# Designing a minibinder against Vibrio flavodoxin

The target was a flavodoxin from Vibrio, possibly one domain of it, and the binder was an 80-residue helical protein.

Target sequence: MTPSSHAIVEIKNQWLWSQVDVEYPTPESLKGRALYQAHTASRQVQPFASQPQDSAALDDIFLVDFHRLTIMFALLQAAQMETEAEQNLLVEFFTQIIFSEPCSLYVGFENSQPVAAAIVTAHDDNVLVSDIALNTNQTYADAPQFAAAVLAKWCQAHAFDGEAFLEV

Starting binder sequence: REFSFDVDVFDAMEFFEAKAERSDSPFAREFRRHVEEYRGEELSERERRLAFRRILHIMLRFYPDEFFRLLDEFEEARAQ

The predicted pose of the binder on its target:
């Protein structure tokens, strides 16, 4: 893990963890953050090479910018947990997110159903794709494939010629 | 002070909507804006509950004094 990849992962973590650093957090949202931290503590960051993408395939990937997409994002993240109790805590945590730089949330659809989620974090000349959640689907084979699509989608709105990283 | 989702979210939202219709406060304007965002959407009951919980948390985060005043009124009305 390089110093640059450590810095951008820390930026994403601090941004996400801070979403419940508020005056009146719910106990459930704080437990959800603790569960997220425990679940993700062993993830690794690696260099990530972009892949050519058919621009039409990116039409089913959306920046999360309103309440309904935020709920879908949270449910996709929670679905990765084994128990309903854990799922409810993660939903509580992820639904606290207020949209702000440097992180952007994305949801990917298949046949009008949300099937994939990820976070894109940009800092200096680096970008991180992280928090990849995949439900059963025929469009995105694995986390690197969805990450490549999300990065391409993000690049439609951002000039980028720096280094990319994937956290899994 | 603590806000828990033991409160019936649908009843709380109905109460807050009624109060917001009669007000021009910043709280009321923002609350109506958030509610309008999902008006007409086809949402499951689970999705509606989560959306309402999110709206209430946003209002609590940015307008805590008004939120708790309305919550106290809601709880008092339910106790009757």
């Amino acid at each position: 893990m390089t110093p640059s990849s450590h810095a951008i992962v820390e930026i994403k973590n601090q941004w996400l963890w801070s979403q419940v650093d508020v005056e009146y957090p719910t106990p459930e949202s704080l437990k959800g953050r603790a569960l997220y931290q425990a679940h993700t503590a062993s993830r690794q960051v690696q260099p990530f090479a972009s892949q050519p993408q058919d621009s039409a395939a990116l039409d089913d990937i959306f920046l999360v910018d309103f309440h309904r997409l935020t709920i879908m994002f949270a449910l996709l993240q929670a679905a990765q947990m084994e128990t309903e109790a854990e799922q409810n805590l993660l939903v509580e945590f992820f639904t606290q997110i207020i949209f702000s730089e440097p992180c952007s949330l994305y949801v990917g659809f298949e046949n009008s159903q949300p099937v994939a989620a990820a976070i894109v974090t940009a800092h200096d000349d680096n970008v991180l794709v992280s928090d990849i959640a995949l439900n059963t689907n025929q469009t995105y084979a694995d986390a690197p494939q969805f990450a490549a699509a999300v990065l391409a989608k993000w690049c439609q709105a951002h000039a980028f010629d720096g280094e990319a990283f994937l956290e899994v | 002070r603590e806000f828990s989702f033991d409160v019936d979210v649908f009843d709380a939202m109905e109460f807050f909507e009624a109060k917001a219709e009669r007000s021009d406060s910043p709280f009321a304007r923002e609350f109506r804006r958030h509610v309008e965002e999902y008006r007409g959407e086809e949402l499951s009951e689970r999705e509606r509950r989560l959306a309402f919980r999110r709206i209430l948390h946003i209002m609590l985060r940015f307008y805590p004094d008004e939120f708790f005043r309305l919550l106290d009124e809601f709880e008092e009305a339910r106790a009757q």

No binding experiment stands behind this account: the structures, and every effect on affinity, are model predictions.

The starting design laid its third helix along the target. There, Arg54 hydrogen-bonded to target His67 and to the backbone of Thr95 and Ile97, while Arg53 formed a salt bridge with target Glu92. Leu50 sat against Ile71, Leu75 and Val91. Helix 2 reached His67 through His34 and Glu37, the following loop placed Glu41 beside target Arg68, and Leu60, Pro64 and Phe68 gathered around target Tyr24. Each variant below was built on the incumbent, the best design so far.

## Glutamate 2 to glutamine

Glu2, in the N-terminal loop, rested against target Pro27. When glutamine was put in its place, predicted affinity held, and the incumbent stayed. Gln2 kept no lasting contact with the target, though Ile58 now met Ile98. The contact with Pro27 probably contributed little.

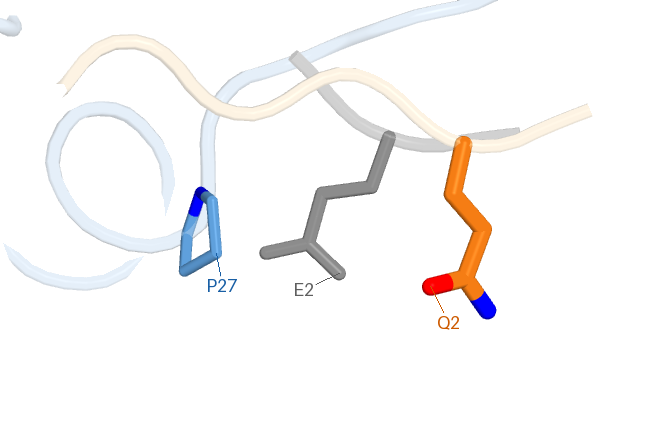
Glutamate 2 to glutamine, with the old side chain in gray, the new one in orange and target Pro27 in blue. Dashes in these pictures mark polar contacts in a single prediction; the discussion ignores those that don't recur across predictions.

## Arginine 53 to tyrosine

Arg53, on helix 3, paired its positive charge with target Glu92. Introduced into the binder, arginine 53 to tyrosine gave a predicted affinity that was plainly compromised, so arginine was retained. Tyr53 still lay against Glu92, but the salt bridge was gone, as was the hydrogen bond from His57 to the same residue. A neutral tyrosine cannot replace that charge pairing, which probably explains the loss.

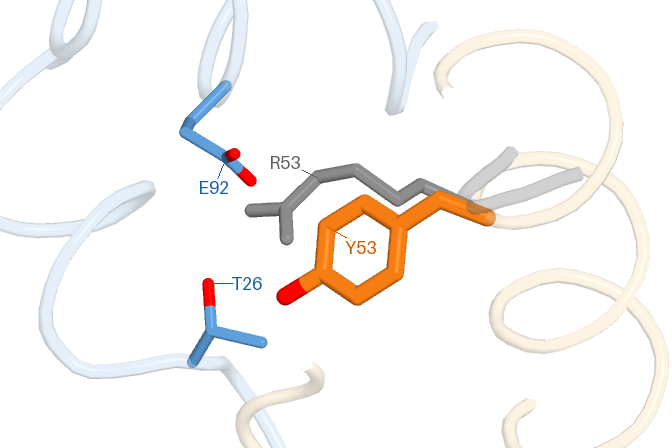
Arginine 53 to tyrosine, shown with target Thr26 and Glu92.

## Arginine 54 to tyrosine, with histidine 57 to phenylalanine

Arg54 made the hydrogen bonds described above and also lay against His67, Thr70 and Ile71. One turn along, His57 touched Thr26 and Gln96 and hydrogen-bonded to Glu92. Together, the two replacements seemed to diminish predicted affinity by a large margin, and neither was kept. Tyr54 covered His67, Thr70 and Thr95, and Phe57 touched only Gln96. Every hydrogen bond from these two positions had vanished. That loss of polar contact is the likely reason, but the pair cannot be split.

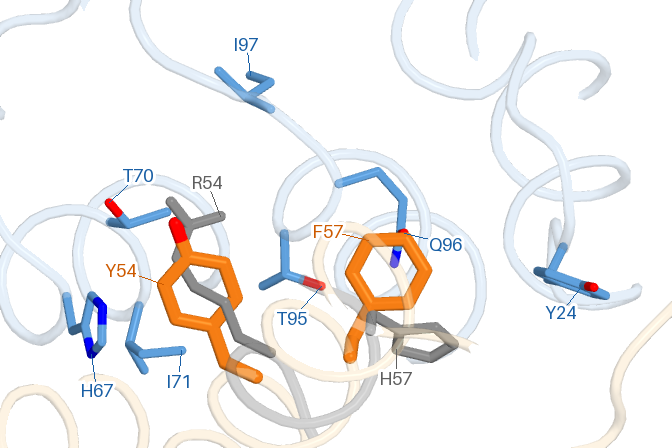
Arginine 54 to tyrosine and histidine 57 to phenylalanine, shown with target Tyr24, His67, Thr70, Ile71, Thr95, Gln96 and Ile97.

## Glutamate 41 to phenylalanine

Glu41, in the loop after helix 2, formed a salt bridge with target Arg68. What happened to predicted binding with phenylalanine here was that it went up plainly, and the variant became the new incumbent. Phe41 lay against both Phe66 and Arg68. The salt bridge was lost, so the gain probably came from the larger nonpolar surface set against Phe66 and the flank of Arg68.

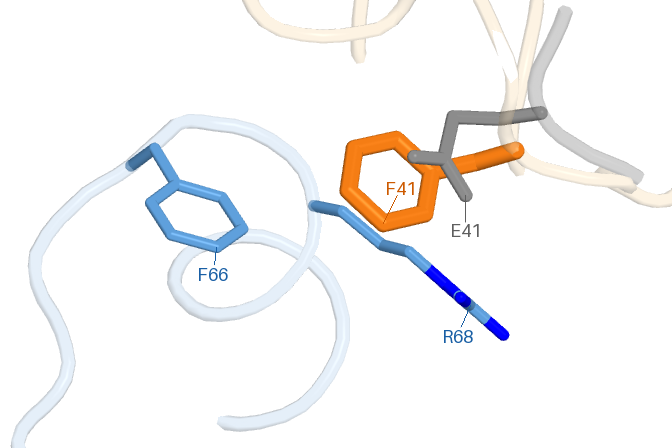
Glutamate 41 to phenylalanine, shown with target Phe66 and Arg68.

## Phenylalanine 3 to histidine, with isoleucine 58 to valine

Phe3 held target Pro25 through a hydrogen bond between the two backbones, and Ile58, on helix 3, sat against Ile98. The double variant, modelled against the target, showed a plain predicted loss in affinity, and the Phe41 design remained the incumbent. His3 had no lasting contact, and Val58 only grazed His67 and Ile98, although Arg61 now reached Ile98. Valine is smaller than isoleucine, which may account for part of the loss.

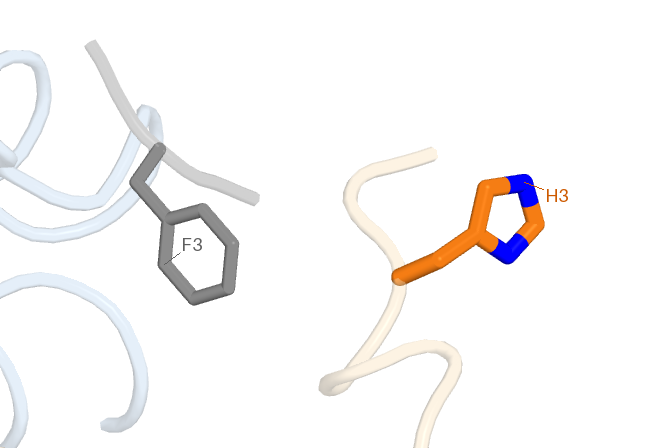
Phenylalanine 3 to histidine, with the old binder laid onto the new pose and no target residue close enough to be drawn.

## Arginine 46 to alanine, arginine 54 to asparagine, arginine 61 to lysine

Arg46 hovered at the edge of Leu75 and Asn88, Arg54 held its hydrogen-bonding network, and Arg61 lay on Val22. It seemed that this triple variant would bind the target far less strongly than the incumbent, which was therefore unchanged. Asn54 kept only a hydrogen bond to His67. Lys61 touched Val22 and Ile98 and hydrogen-bonded to the backbone of Gln19, while Ala46 made no lasting contact. Asparagine is much shorter than arginine, so the stripped-down contacts at 54 are the likeliest cause, though not an isolated one.

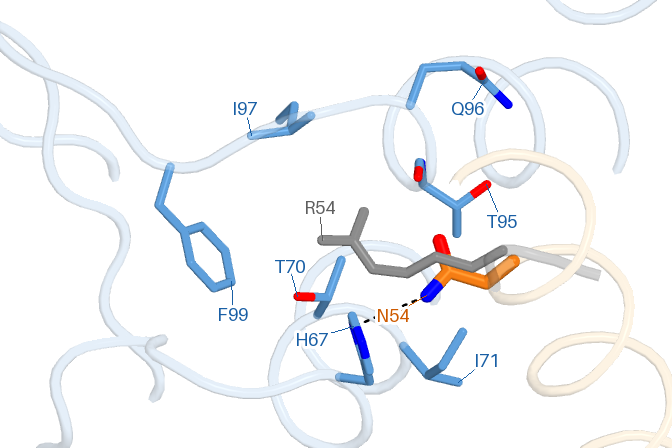
Arginine 54 to asparagine, shown with target His67, Thr70, Ile71, Thr95, Gln96, Ile97 and Phe99.

## Alanine 51 to glycine

Ala51, on helix 3, lay at the margin of contact with target Ile71. When glycine replaced it, predicted affinity held, and alanine stayed in the incumbent. Gly51 was just as marginal a neighbour of Ile71. Only a methyl group had been removed, which fits so small an effect.

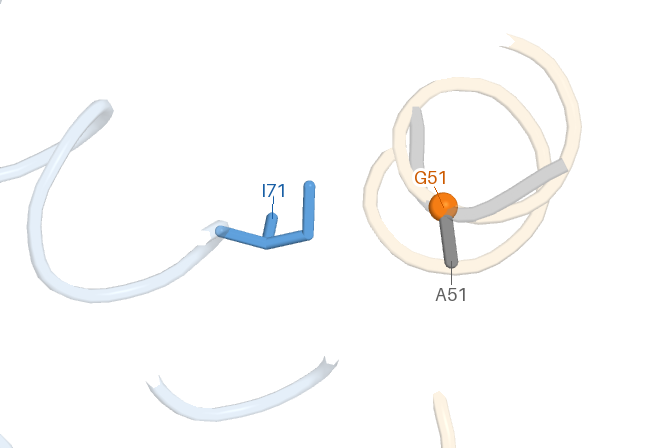
Alanine 51 to glycine, shown with target Ile71.

## Glutamate 37 to alanine, with arginine 61 to glutamine

Glu37, on helix 2, touched Phe66 and His67 and hydrogen-bonded to His67; Arg61 lay on Val22. Introduced together, these replacements gave a predicted affinity that was severely compromised, and both were dropped. Ala37 was left with only fleeting contact with Phe66 and His67, while Gln61 still covered Val22. Alanine cannot make the side-chain hydrogen bond to His67, a probable part of the loss, but the share due to position 61 is unknown.

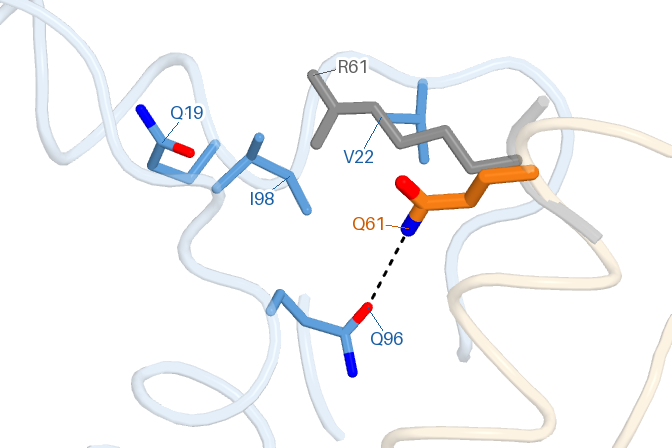
Arginine 61 to glutamine, shown with target Gln19, Val22, Gln96 and Ile98.

## Tyrosine 38 to leucine, with phenylalanine 68 to tryptophan

Tyr38, on helix 2, had no lasting target contact, while Phe68, on helix 4, sat against target Tyr24. The two replacements seemed to enhance predicted affinity plainly, and both were carried into the new incumbent. Trp68 stayed on Tyr24, and Leu38 came just within reach of His67. His57 also exchanged a hydrogen bond to Gln96 for one to Glu92. Tryptophan offers a broader aromatic surface to Tyr24, which may have helped, but neither replacement was tested alone.

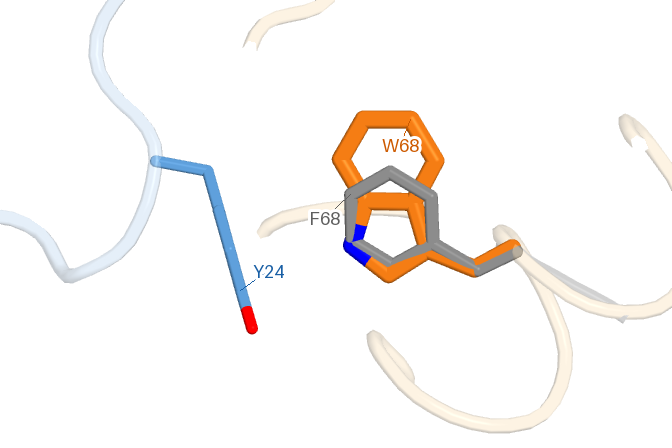
Phenylalanine 68 to tryptophan, shown with target Tyr24.

## Phenylalanine 3 to isoleucine, with arginine 54 to leucine

Phe3 came only briefly near Thr26, while Arg54 lay on His67 and Thr70 and hydrogen-bonded to His67 and the backbone of Thr95 and Ile97. What happened to predicted binding with this pair was that it went down steeply; the incumbent kept both original residues. Leu54 still covered His67 and Thr70 but made no hydrogen bond, and Ile3 had no lasting contact. Leucine's side chain is nonpolar and cannot supply the missing polar contacts, the likely main reason.

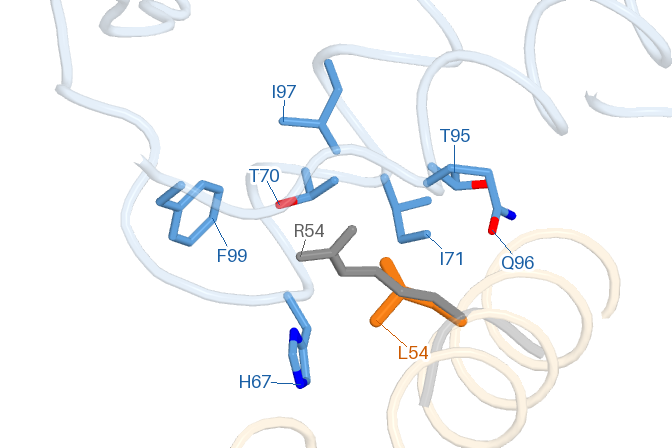
Arginine 54 to leucine, shown with target His67, Thr70, Ile71, Thr95, Gln96, Ile97 and Phe99.

## Phenylalanine 5 to methionine, isoleucine 55 to valine, histidine 57 to asparagine

Phe5 rested on target Glu28 and Ile55 on His67, while His57 touched Thr26 and Gln96 and hydrogen-bonded to Glu92. The triple variant, modelled against the target, showed a plain predicted gain in affinity, and all three replacements joined the incumbent. Met5 and Val55 kept their predecessors' contacts; Asn57 kept only Gln96. Ala51 and Arg54 now both met Ile71. These small shifts do not clearly explain the gain, nor show which replacement produced it.

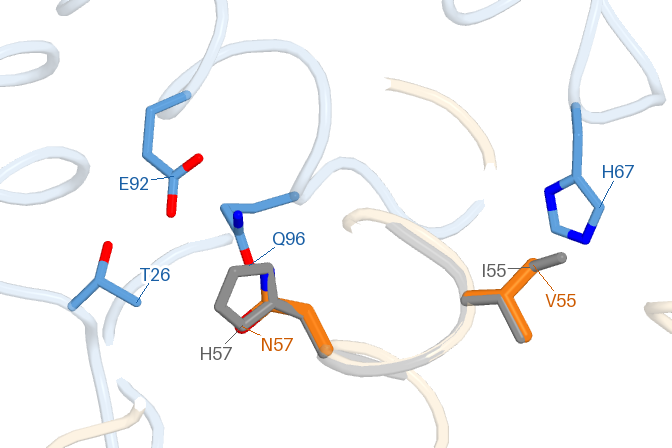
Histidine 57 to asparagine and isoleucine 55 to valine, shown with target Thr26, His67, Glu92 and Gln96.

## Alanine 51 to arginine, arginine 53 to tyrosine, phenylalanine 62 to glutamate

Before the change, Ala51 lay on Ile71, Arg53 formed its salt bridge with Glu92, and Phe62 sat against Ile98. It seemed that the new variant would bind far less strongly than the incumbent, which stood. The binder settled in a different pose: Arg51 reached Thr26 and the backbone of Tyr24, Tyr53 met Ile71 and Thr95, and Glu62 had no lasting contact. Putting a charge where Phe62 had met nonpolar Ile98 was probably unfavourable, but the altered pose prevents a residue-by-residue account.

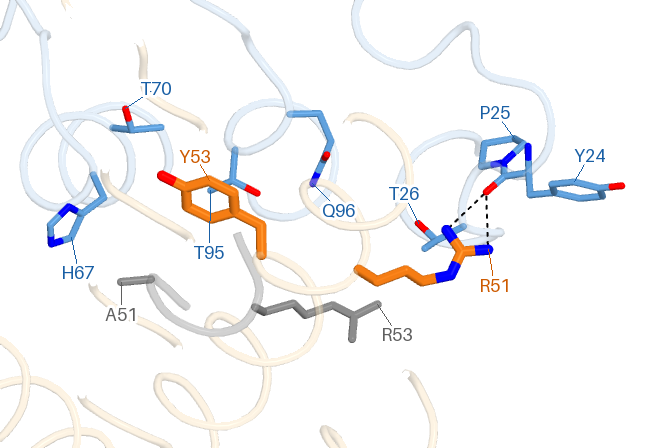
Arginine 53 to tyrosine and alanine 51 to arginine, shown with target Tyr24, Pro25, Thr26, His67, Thr70, Thr95 and Gln96.

## Phenylalanine 41 to leucine

Phe41 covered target Phe66 and Arg68. When leucine was put there, predicted affinity held, and phenylalanine remained in the incumbent. Leu41 kept Arg68 but lost Phe66, and Ala51 drew away from Ile71. Leucine is also nonpolar, which may be why it served about as well.

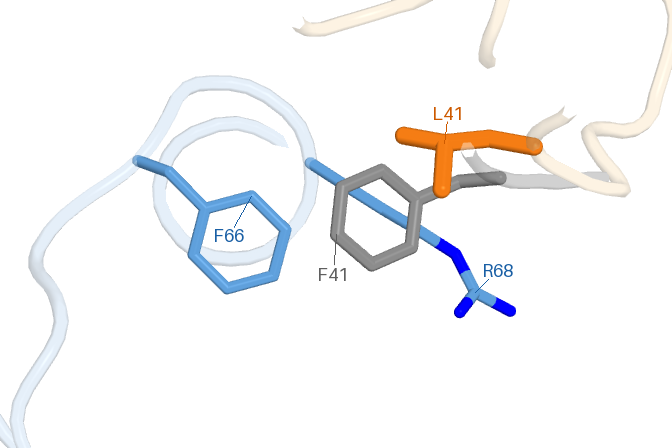
Phenylalanine 41 to leucine, shown with target Phe66 and Arg68.

## Glutamate 47 to leucine, arginine 61 to isoleucine, tryptophan 68 to phenylalanine

Glu47 lay on Ile71, Arg61 touched Val22 and Ile98 and hydrogen-bonded to the backbone of Gln19, and Trp68 covered Tyr24. Introduced together, the three replacements gave a predicted affinity that was plainly compromised, so none was adopted. Ile61 kept only Val22, Leu47 merely brushed Ile71 and Leu75, and Phe68 stayed on Tyr24. Isoleucine cannot make arginine's hydrogen bond, a plausible contributor among three.

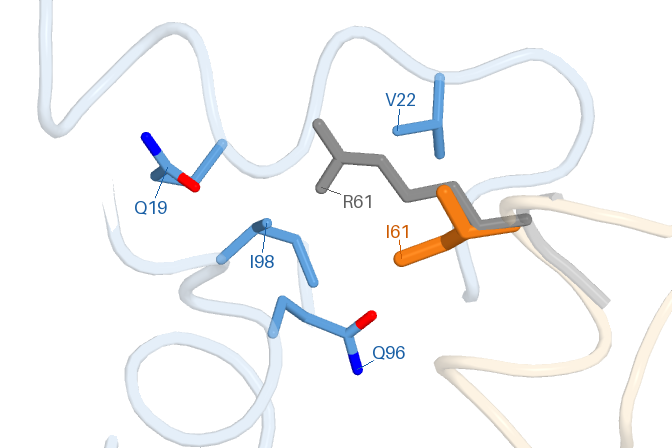
Arginine 61 to isoleucine, shown with target Gln19, Val22, Gln96 and Ile98.

## Arginine 54 to tyrosine, with asparagine 57 to aspartate

Arg54 again held His67, Thr70, Ile71 and the backbone of Thr95 and Ile97; Asn57 touched Gln96. The pair seemed to diminish predicted affinity plainly, and the incumbent was unchanged. Tyr54 kept a hydrogen bond to His67 but none to the backbone of Thr95 or Ile97. Asp57 hydrogen-bonded to Gln96 yet stood close to Glu92, where two negative charges would be expected to repel.

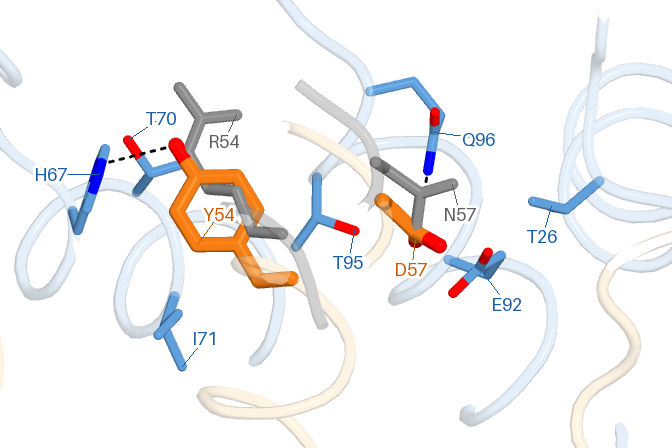
Arginine 54 to tyrosine and asparagine 57 to aspartate, shown with target Thr26, His67, Thr70, Ile71, Glu92, Thr95 and Gln96.

## The final design

The best design overall was the variant carrying Met5, Leu38, Phe41, Val55, Asn57 and Trp68. Its predicted affinity was far better than that of the starting design, and its modelled interface was confident.

Final binder sequence: REFSMDVDVFDAMEFFEAKAERSDSPFAREFRRHVEELRGFELSERERRLAFRRVLNIMLRFYPDEFWRLLDEFEEARAQ

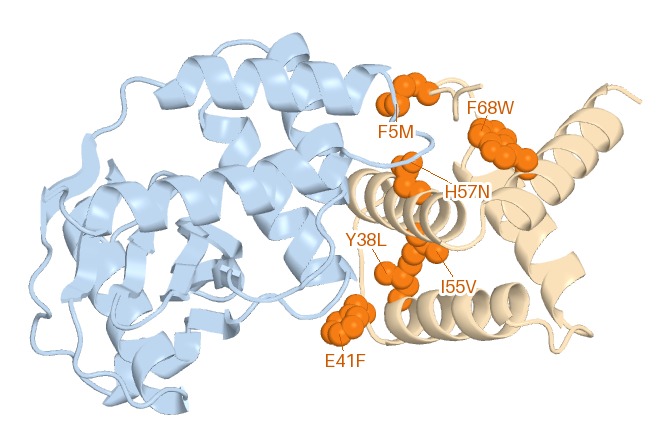
The whole final complex, with the target in pale blue, the binder in pale orange and the side chains that differ from the start as orange spheres.

## What this target wants from a binder

The predictions favored a long, positively charged, hydrogen-bonding side chain at the centre of helix 3. Arginine 54 was replaced by tyrosine, asparagine and leucine, always alongside other changes, and every such variant lost. Arginine 53 deserved keeping opposite target Glu92: tyrosine alone cost affinity there.

Position 41 favored a nonpolar side chain beside Phe66 and Arg68, with phenylalanine and leucine nearly equivalent. An aromatic residue at 68 suited Tyr24, and tryptophan may be preferable to phenylalanine, though it was never isolated. At 57, neutral asparagine was compatible with a gain, while aspartate near Glu92 looked unwise.

Glutamate 37, arginine 61 and phenylalanine 62 were best left alone, although the evidence for each came from combined changes. Positions 2 and 51 tolerated modest replacements. Above all, the predictions warned against giving up helix 3's polar contacts for nonpolar bulk alone.